# Substitutions at the interface of a minibinder and an acid phosphatase

The target is an acid phosphatase from Ignavibacteria.

Target sequence: MNKSISLIPYLILFTLLGCTSEIINMDTAREQVGNYYESGTYTKEVEQIINETLNELSNKILSENSTVVFDVDDTALSSYEYTSSIGFGFNNQTWKQWMLDEKLTAILQVKKLYDWLIAKNVHVIFLTGRRSDECDATYNNLIKEGYTTFDTLICRPNLQSKTDAADYKPTQRKALTEKGFDIIACIGDQWSDMEGEYTGMKVKLPNYLYLID

Starting binder sequence: MEEFIEAFLDEHDGEPNIFQMLAAFQQYRALEGLDGDDDDDEDLAEQFMEFLRAMERVQERRYERRNR

Here is the predicted structure of the unmutated complex.
Amino acid sequence: MNKSISLIPYLILFTLLGCTSEIINMDTAREQVGNYYESGTYTKEVEQIINETLNELSNKILSENSTVVFDVDDTALSSYEYTSSIGFGFNNQTWKQWMLDEKLTAILQVKKLYDWLIAKNVHVIFLTGRRSDECDATYNNLIKEGYTTFDTLICRPNLQSKTDAADYKPTQRKALTEKGFDIIACIGDQWSDMEGEYTGMKVKLPNYLYLID
Amino acid sequence: MEEFIEAFLDEHDGEPNIFQMLAAFQQYRALEGLDGDDDDDEDLAEQFMEFLRAMERVQERRYERRNR
Repeated sequence: MNKSISLIPYLILFTLLGCTSEIINMDTAREQVGNYYESGTYTKEVEQIINETLNELSNKILSENSTVVFDVDDTALSSYEYTSSIGFGFNNQTWKQWMLDEKLTAILQVKKLYDWLIAKNVHVIFLTGRRSDECDATYNNLIKEGYTTFDTLICRPNLQSKTDAADYKPTQRKALTEKGFDIIACIGDQWSDMEGEYTGMKVKLPNYLYLID
Repeated sequence: MEEFIEAFLDEHDGEPNIFQMLAAFQQYRALEGLDGDDDDDEDLAEQFMEFLRAMERVQERRYERRNR
């Protein structure tokens, strides 16, 4: 007898979870995610990815136009302290205030890559999904955390629709390429950071706090 | 496991937070008949992390399909 696992049972069960949800052990979830981030496992995984990236870039012939594009959140700057401070939930108002208070800290392994790029005179560009009204605070937070030299910080327009989200980063990278930037790598924590063309080498960092699919 | 995760991501707009991912893990365990096990907290924690890593693999596969 075939045990058919169809989408319909999964769809029905997802709908019913909100009504029949059993015990969600939030302490277990917080402890496991906390251990991943605080035990050294996250740091080791990011370090391994960054070291591989440095090795690949060391083998490239760099030009005066060579450019690396970084995402900001959970790439250059960590949201972990915010997320842990509110028990691994999320609240739009407190998150926005955390950003405006410039409280994110550098992800040190990513900062190591940034420092190497600056020492090699590679252009650095930050391309973030953060909105225009958060851009000044984002700039200040990057500076505070030692990202003191870069060509530009590109923030998402406040009035951009959700439908335009998938096109936002590819459109910006195309525009940079047309201006003469040679994008040799794109660093991000979500696959959407590398959607489309003009990425160079795609460097995906882990993120277990949230997903953007 | 990964078939379940595909269905989960299809039902969400692709932006689940950690609470929604934990709920999915518990639903997966129930569907597989694992929710009655005598697993201790450490075993459950390891299983949840494995589920999150599988979710990341499924995300990569979905990304590759979109960018072929």

All structures and binding changes described here are computational predictions, not experimental observations.

## Helix 2 and its neighbors

The first mutant is F8Y+I18F. Binder F8 lies against target F14, while I18, in helix 2, touches target V33 and F88. The predicted interaction benefits, and this mutant becomes the parent, the best design so far and the base for further substitutions. Y8 has no lasting target contact. F18 keeps the old partners, adds target A29 and R30, and forms a backbone hydrogen bond with target L209. The larger ring probably fills this mostly nonpolar site better, although neither substitution is tested alone.

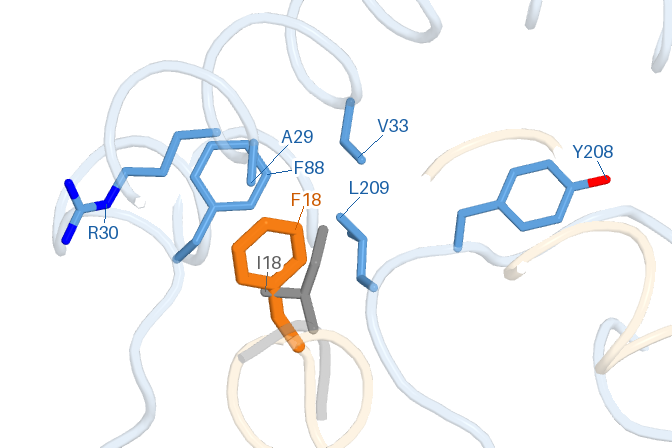
I18F is shown with the old side chain in gray, the new one in orange, and target residues including A29, R30, V33, F88 and L209 in blue. Each close-up shows one of several predicted models, with close polar atoms joined by dashes; the text follows the consensus of the predictions, so the two can differ.

Next is Q26N+A45G. Binder Q26 touches target I23 and hydrogen-bonds to the backbone of I24; A45, in helix 3, rests on target Q32. Computed binding comes out stronger than for the parent, so both substitutions are kept. The smaller residues only graze the target in this model, but binder F48 now reaches target V33. Trimming them may let the helices settle closer.

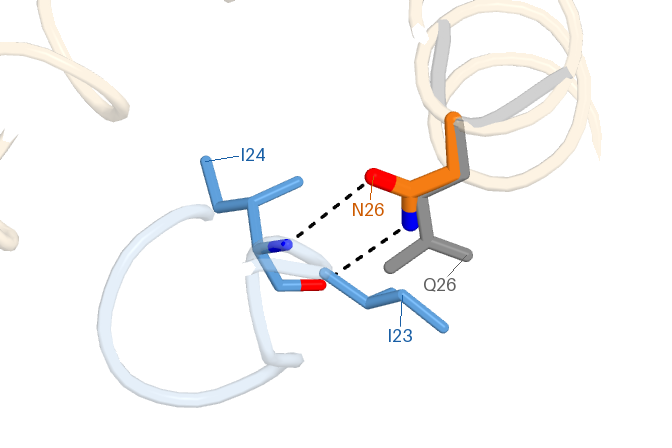
Q26N is shown beside target I23 and I24.

In E15V+G36N+M49Q+R62Y, binder E15 starts out against target I212, G36 has no regular partner, M49 lies on target Y36 and Y208, and R62 forms a salt bridge with target D213. Following these substitutions, the binder is predicted to bind far more weakly, and the parent stands. The complex cannot be modelled reliably. A polar amide between the tyrosines and the removal of a charge pair are plausible causes, but neither can be singled out.

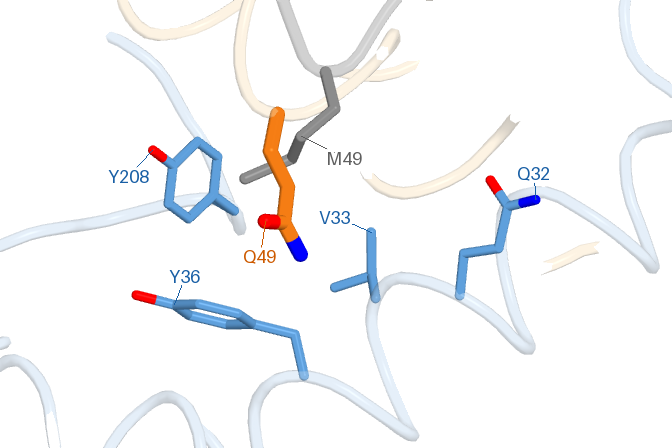
M49Q is shown with target Q32, V33, Y36 and Y208.

M21N changes a helix 2 methionine that packs against target L209 and Y210. This mutant loses predicted affinity and is dropped. N21 makes no consistent contact, and the backbone hydrogen bond between binder F18 and target L209 disappears too. A short, polar asparagine seems unable to replace the long nonpolar chain that helps seat helix 2 here.

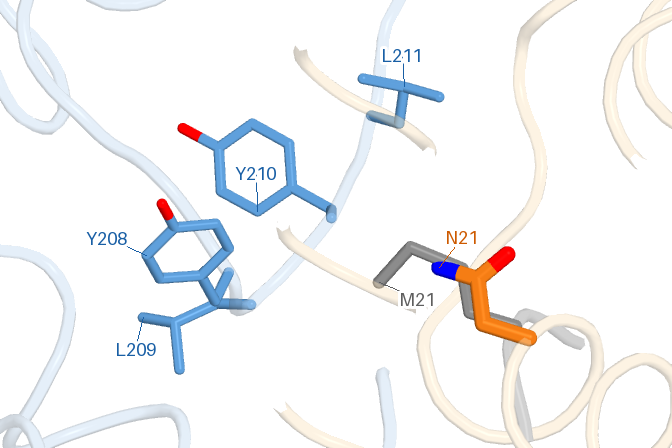
M21N is shown alongside target Y208, L209, Y210 and L211.

## Loops and edges of the interface

L9Q+L44N replaces two leucines: L9 in helix 1 touches target D213, and L44 in helix 3 has no steady partner. The mutant is expected to bind less tightly than the parent and is set aside. Q9 only brushes target L211 and D213, while N44 gains contact with target I24. That gain does not compensate, perhaps because the leucines also support the binder's own fold.

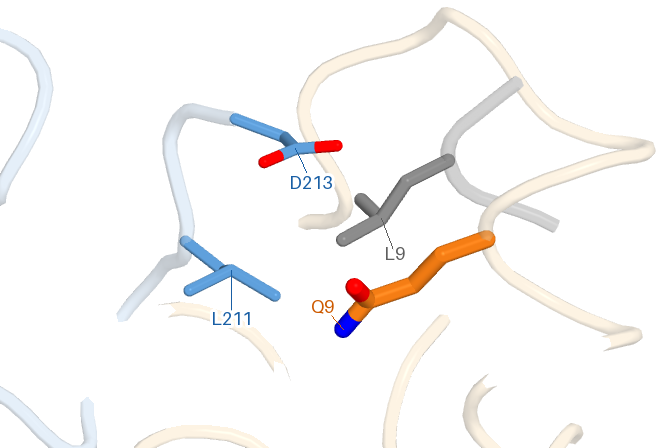
L9Q is shown near target L211 and D213.

In D35A+D39H+L44H+R66S, the two loop aspartates and L44 begin without stable target contacts, whereas R66 pairs with target E195. The modelled interaction suffers greatly, leaving the parent in place. A35 meets target E22, the histidines make glancing contacts nearby, and S66 hardly reaches target E195. Binder N67 also loses its hydrogen bond to that glutamate, and E56 its bond to target Y208. Light peripheral contacts appear a poor trade for these polar ones.

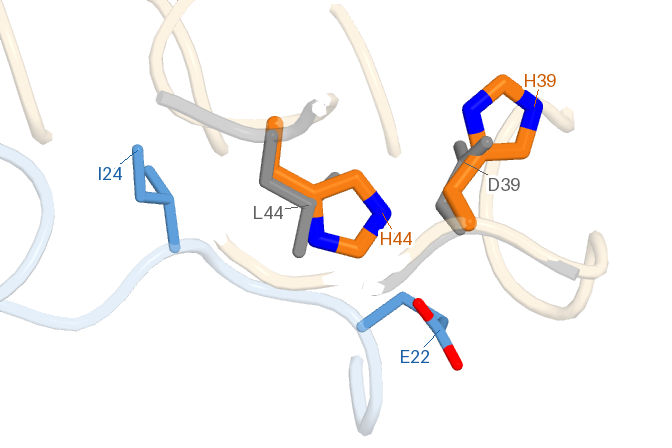
L44H and D39H are shown with target E22 and I24.

G14Y+E15F+D41Y+N67Q alters G14, which has no regular contact; E15, which touches target I212; D41, which skims target T28; and N67, which hydrogen-bonds to target E195 and the G196 backbone. Predicted binding comes out much weaker than for the parent, so none is kept. F15 adds contact with target D213, but the tyrosines find little to hold, and Q67 keeps only the bond to E195. The contacts do not fully explain so large a drop.

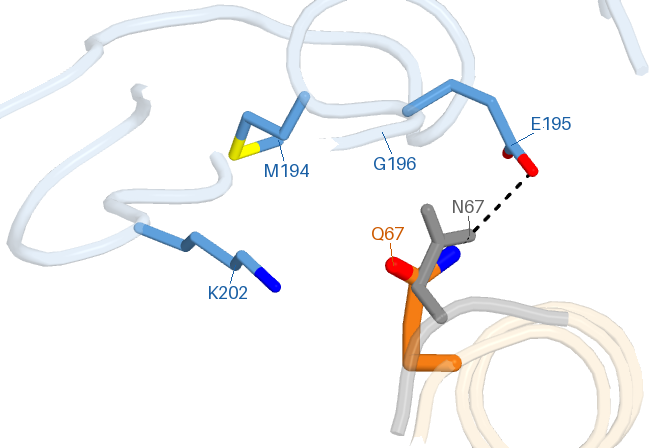
N67Q is shown with target M194, E195, G196 and K202.

P16L changes a loop proline that both packs against target L211 and shares a backbone hydrogen bond with it. Following P16L, the binder is predicted to bind more strongly, and it becomes the parent. L16 keeps the hydrogen bond but not the packing. Binder G14 gains a backbone bond to target D213, and R66 gains a salt bridge to it. Removing proline's ring constraint probably lets the loop align with the target's C-terminal residues.

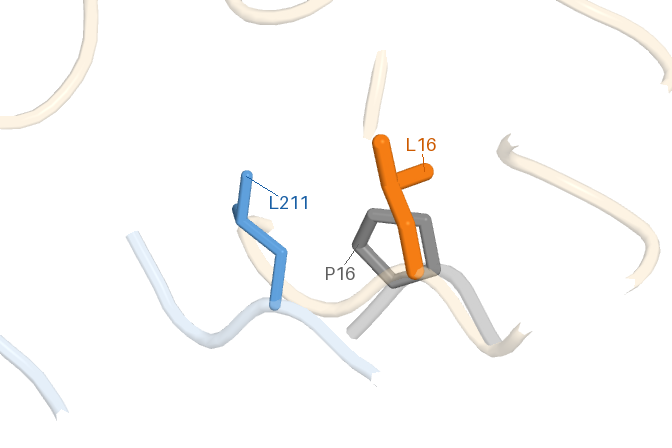
P16L is shown next to target L211.

## Helix 3 and the target's C-terminal region

In N26V+D35Y+Q59W+R66F, binder N26, as modelled in this parent, touches target I23 and bonds to the I24 backbone, and D35 sits near the like-charged target E22. Q59 touches target W191 and L211 and hydrogen-bonds to Q190 and the I212 backbone; R66 bridges to target E195 and D213. The mutant loses much predicted affinity and is discarded. V26 retains only the I23 contact, and Y35 just grazes E22. W59 and F66 pack against the target but lack the old polar bonds. As with R66S, losing the positive charge beside target carboxylates is a likely contributor.

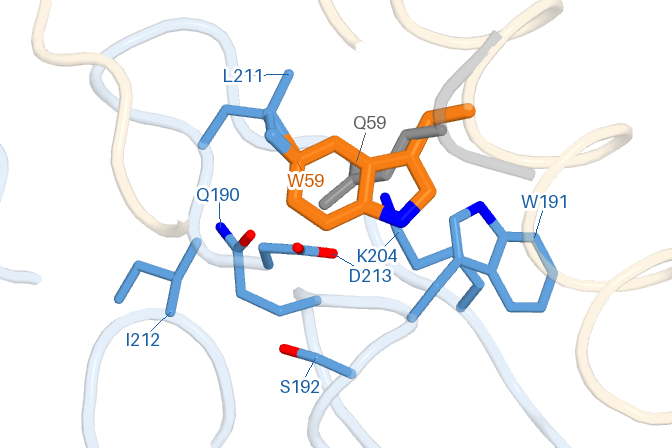
Q59W is shown among target residues including Q190, W191, L211, I212 and D213.

D41H+E60I replaces D41, at the fringe of target T28, and E60, which lies on target W191. The mutant is computed to bind less tightly, so the parent stays. H41 has no persistent contact, and I60 still touches W191. Binder E56 stops packing on target Y208, and Q59 loses its bond to target Q190. Isoleucine's branching may disturb the helix, though the cause is not isolated.

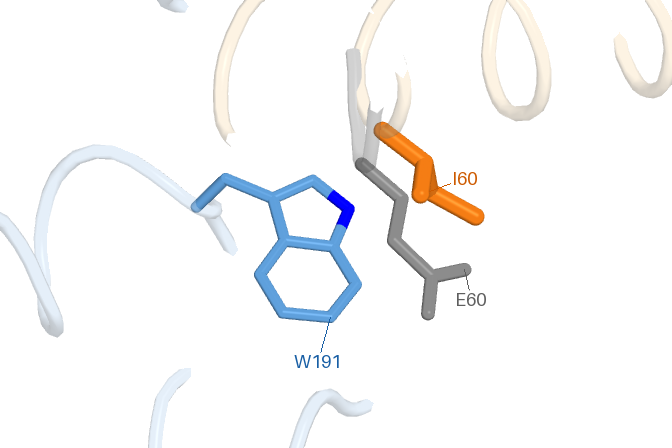
E60I is shown against target W191.

Y63F removes the hydroxyl from a ring that sits among target W191, M194 and K202, where the tyrosine also hydrogen-bonds to the M194 backbone. The predicted interaction is essentially unaffected, and the parent is retained. F63 loses that bond, keeps the packing and adds target E195. The ring therefore seems to matter more than the hydroxyl.

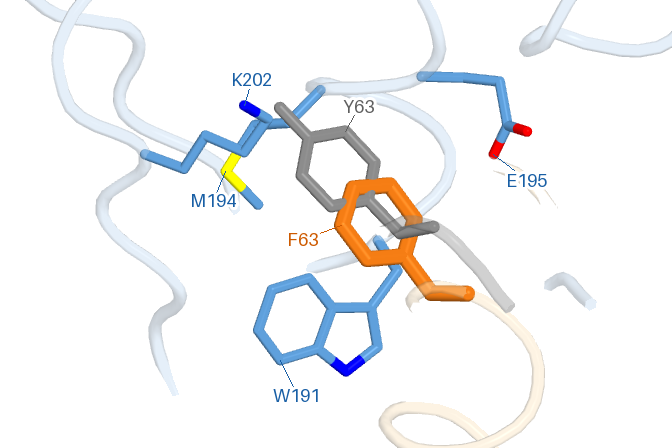
Y63F is shown with target W191, M194, E195 and K202.

In F25V+R62Y, binder F25 initially covers target I24, and R62 forms its salt bridge with target D213. Modelled binding comes out weaker than for the parent, and the pair is dropped. Both new residues scarcely reach those partners, and binder Y63 loses its contacts with target M194. Valine is probably too short, while tyrosine lacks the charge that suits an aspartate; either could account for the loss.

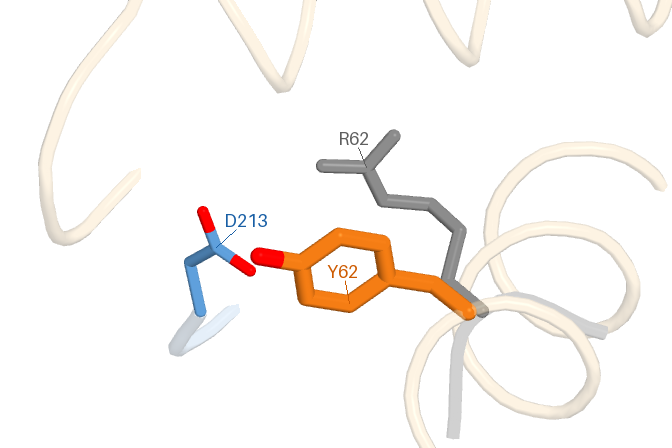
R62Y is shown beside target D213.

N26G+D41N+F48L+E56R changes N26, at target I23 and I24; D41, near target T28; F48, against target I24, A29 and V33; and E56, which pairs with target K204 and both bonds to and packs on Y208. The binder is now expected to bind more weakly, and the parent stands. G26 makes a backbone bond to target E22, N41 remains marginal, and L48 holds only A29. R56 reaches the target N207 backbone, Y208 and L211, but cannot form a salt bridge with a lysine. Charge reversal and reduced nonpolar coverage may both contribute.

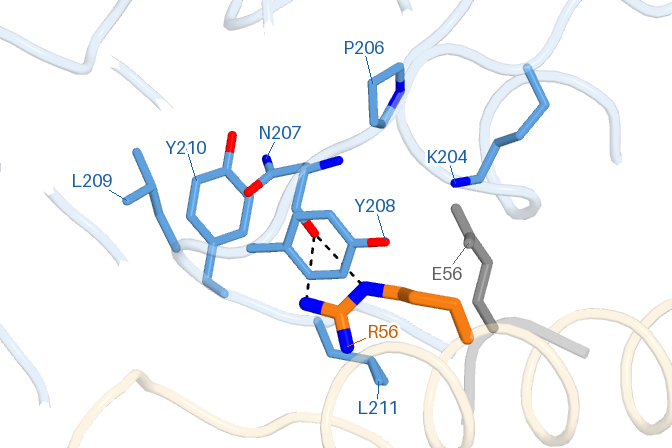
E56R is shown with target residues including K204, N207, Y208 and L211.

G14E+D39L+Q59A+Y63F starts from G14, backbone-bonded to target D213; D39, without a steady partner; Q59, with its packing and hydrogen bonds around target W191 and L211; and Y63, beside target M194. This mutant gains predicted affinity and becomes the parent. E14 keeps the backbone bond, L39 grazes target S21, A59 makes only faint contacts, and F63 packs as it did alone. Binder E56 shifts its hydrogen bond from target Y208 to the N207 backbone. Since Y63F alone is neutral, the gain probably involves the other substitutions, perhaps through alanine and leucine steadying the binder. The hydrogen bonds of Q59 appear dispensable.

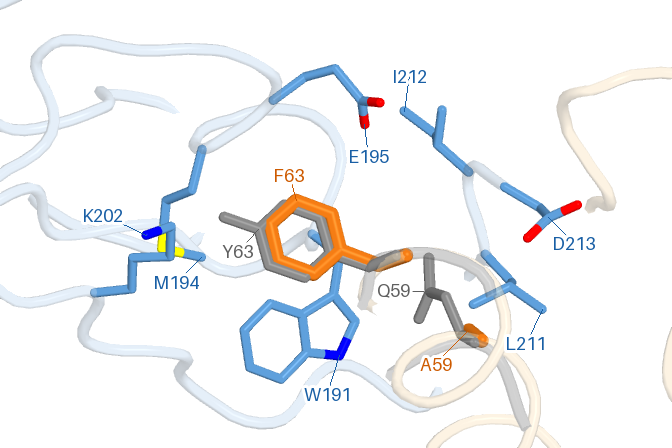
Y63F and Q59A are shown with target residues including W191, M194, K202 and L211.

## Around target Y36, I24 and L211

In L39I+M49N, binder L39 begins in light contact with target S21, and M49 against target Y36 and Y208. The mutant is predicted to bind less tightly than the parent and is not kept. I39 has no regular contact, and N49 leaves both tyrosines for target Q32. As with M49Q, an amide seems poorly matched to these aromatic rings.

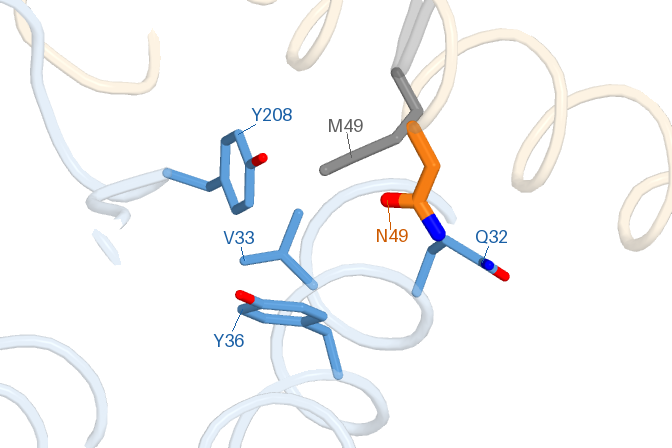
M49N is shown with target Q32, V33, Y36 and Y208.

L16V+N26I replaces L16, backbone-bonded to target L211, and N26, which touches target I23 and bonds to the I24 backbone. The computed interaction is about the same, so the parent remains. V16 preserves the backbone bond, consistent with the main chain mattering most there. Binder I26 packs against target I24, possibly offsetting the lost hydrogen bond.

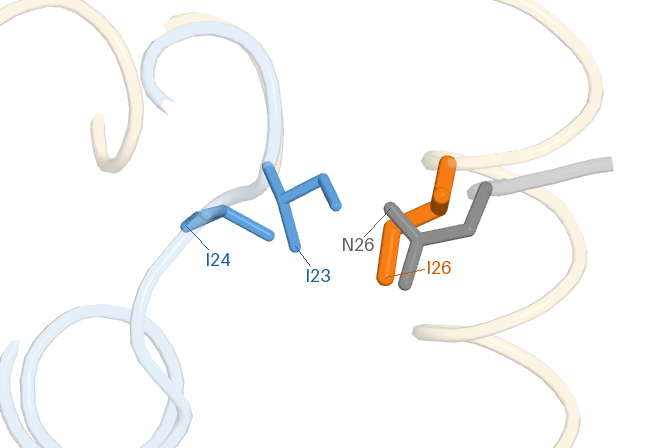
N26I is shown beside target I23 and I24.

E14D+M49F changes E14, backbone-bonded to target D213, and M49, between target Y36 and Y208. Predicted binding comes out about equal to that of the parent, which is retained. D14 keeps the backbone bond. F49 holds both tyrosines and adds target Q32, but binder F48 loses target V33 and E56 loses its bond to target N207. A ring seems to fit here without a net advantage.

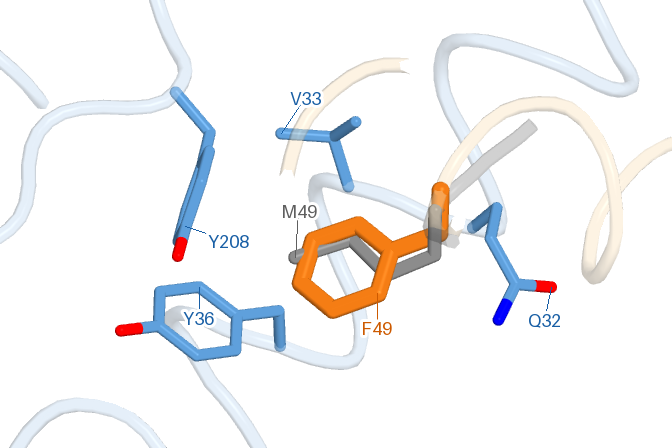
M49F is shown with target Q32, V33, Y36 and Y208.

## What the target wants from a binder

The best design carries F8Y+G14E+P16L+I18F+Q26N+D39L+A45G+Q59A+Y63F. It is predicted to bind far better than the starting binder, with a confidently modelled interface.

Final binder sequence: MEEFIEAYLDEHDEELNFFQMLAAFNQYRALEGLDGDDLDDEDLGEQFMEFLRAMERVAERRFERRNR

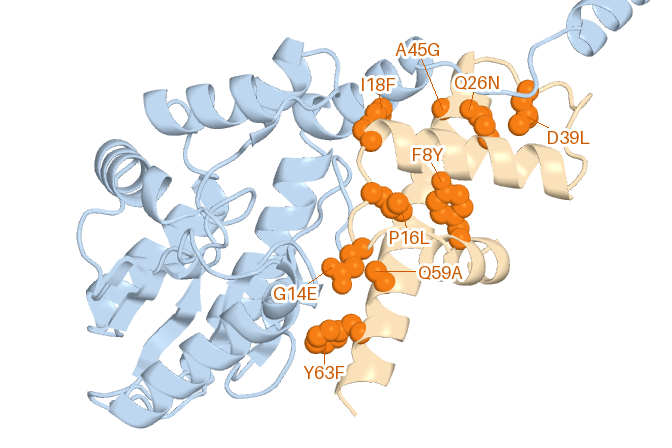
The final complex is shown with the target in pale blue, the binder in pale orange, and side chains that differ from the start as orange spheres.

The predictions favor large nonpolar side chains at the center: binder F18, F19, L22, F25 and F48 cover the surface formed by target I24, M26, A29, V33 and F88. They also favor methionine at binder position 21, against target L209 and Y210, and methionine or phenylalanine at 49, between target Y36 and Y208. Position 63 suits an aromatic ring beside target W191, with or without a hydroxyl.

At the target's C-terminus, the models favor backbone hydrogen bonds from binder positions 14, 16 and 18, with leucine or valine in place of proline at 16. Along helix 3 they favor complementary charges, with binder E56 facing target K204 and R62 and R66 facing target D213 and E195, while N67 supplies hydrogen bonds. Alanine suffices at 59. Much of this evidence comes from combined substitutions, but it argues against amides at 21 or 49, removing or reversing those charges, and adding bulky rings at the edges where they find little to touch.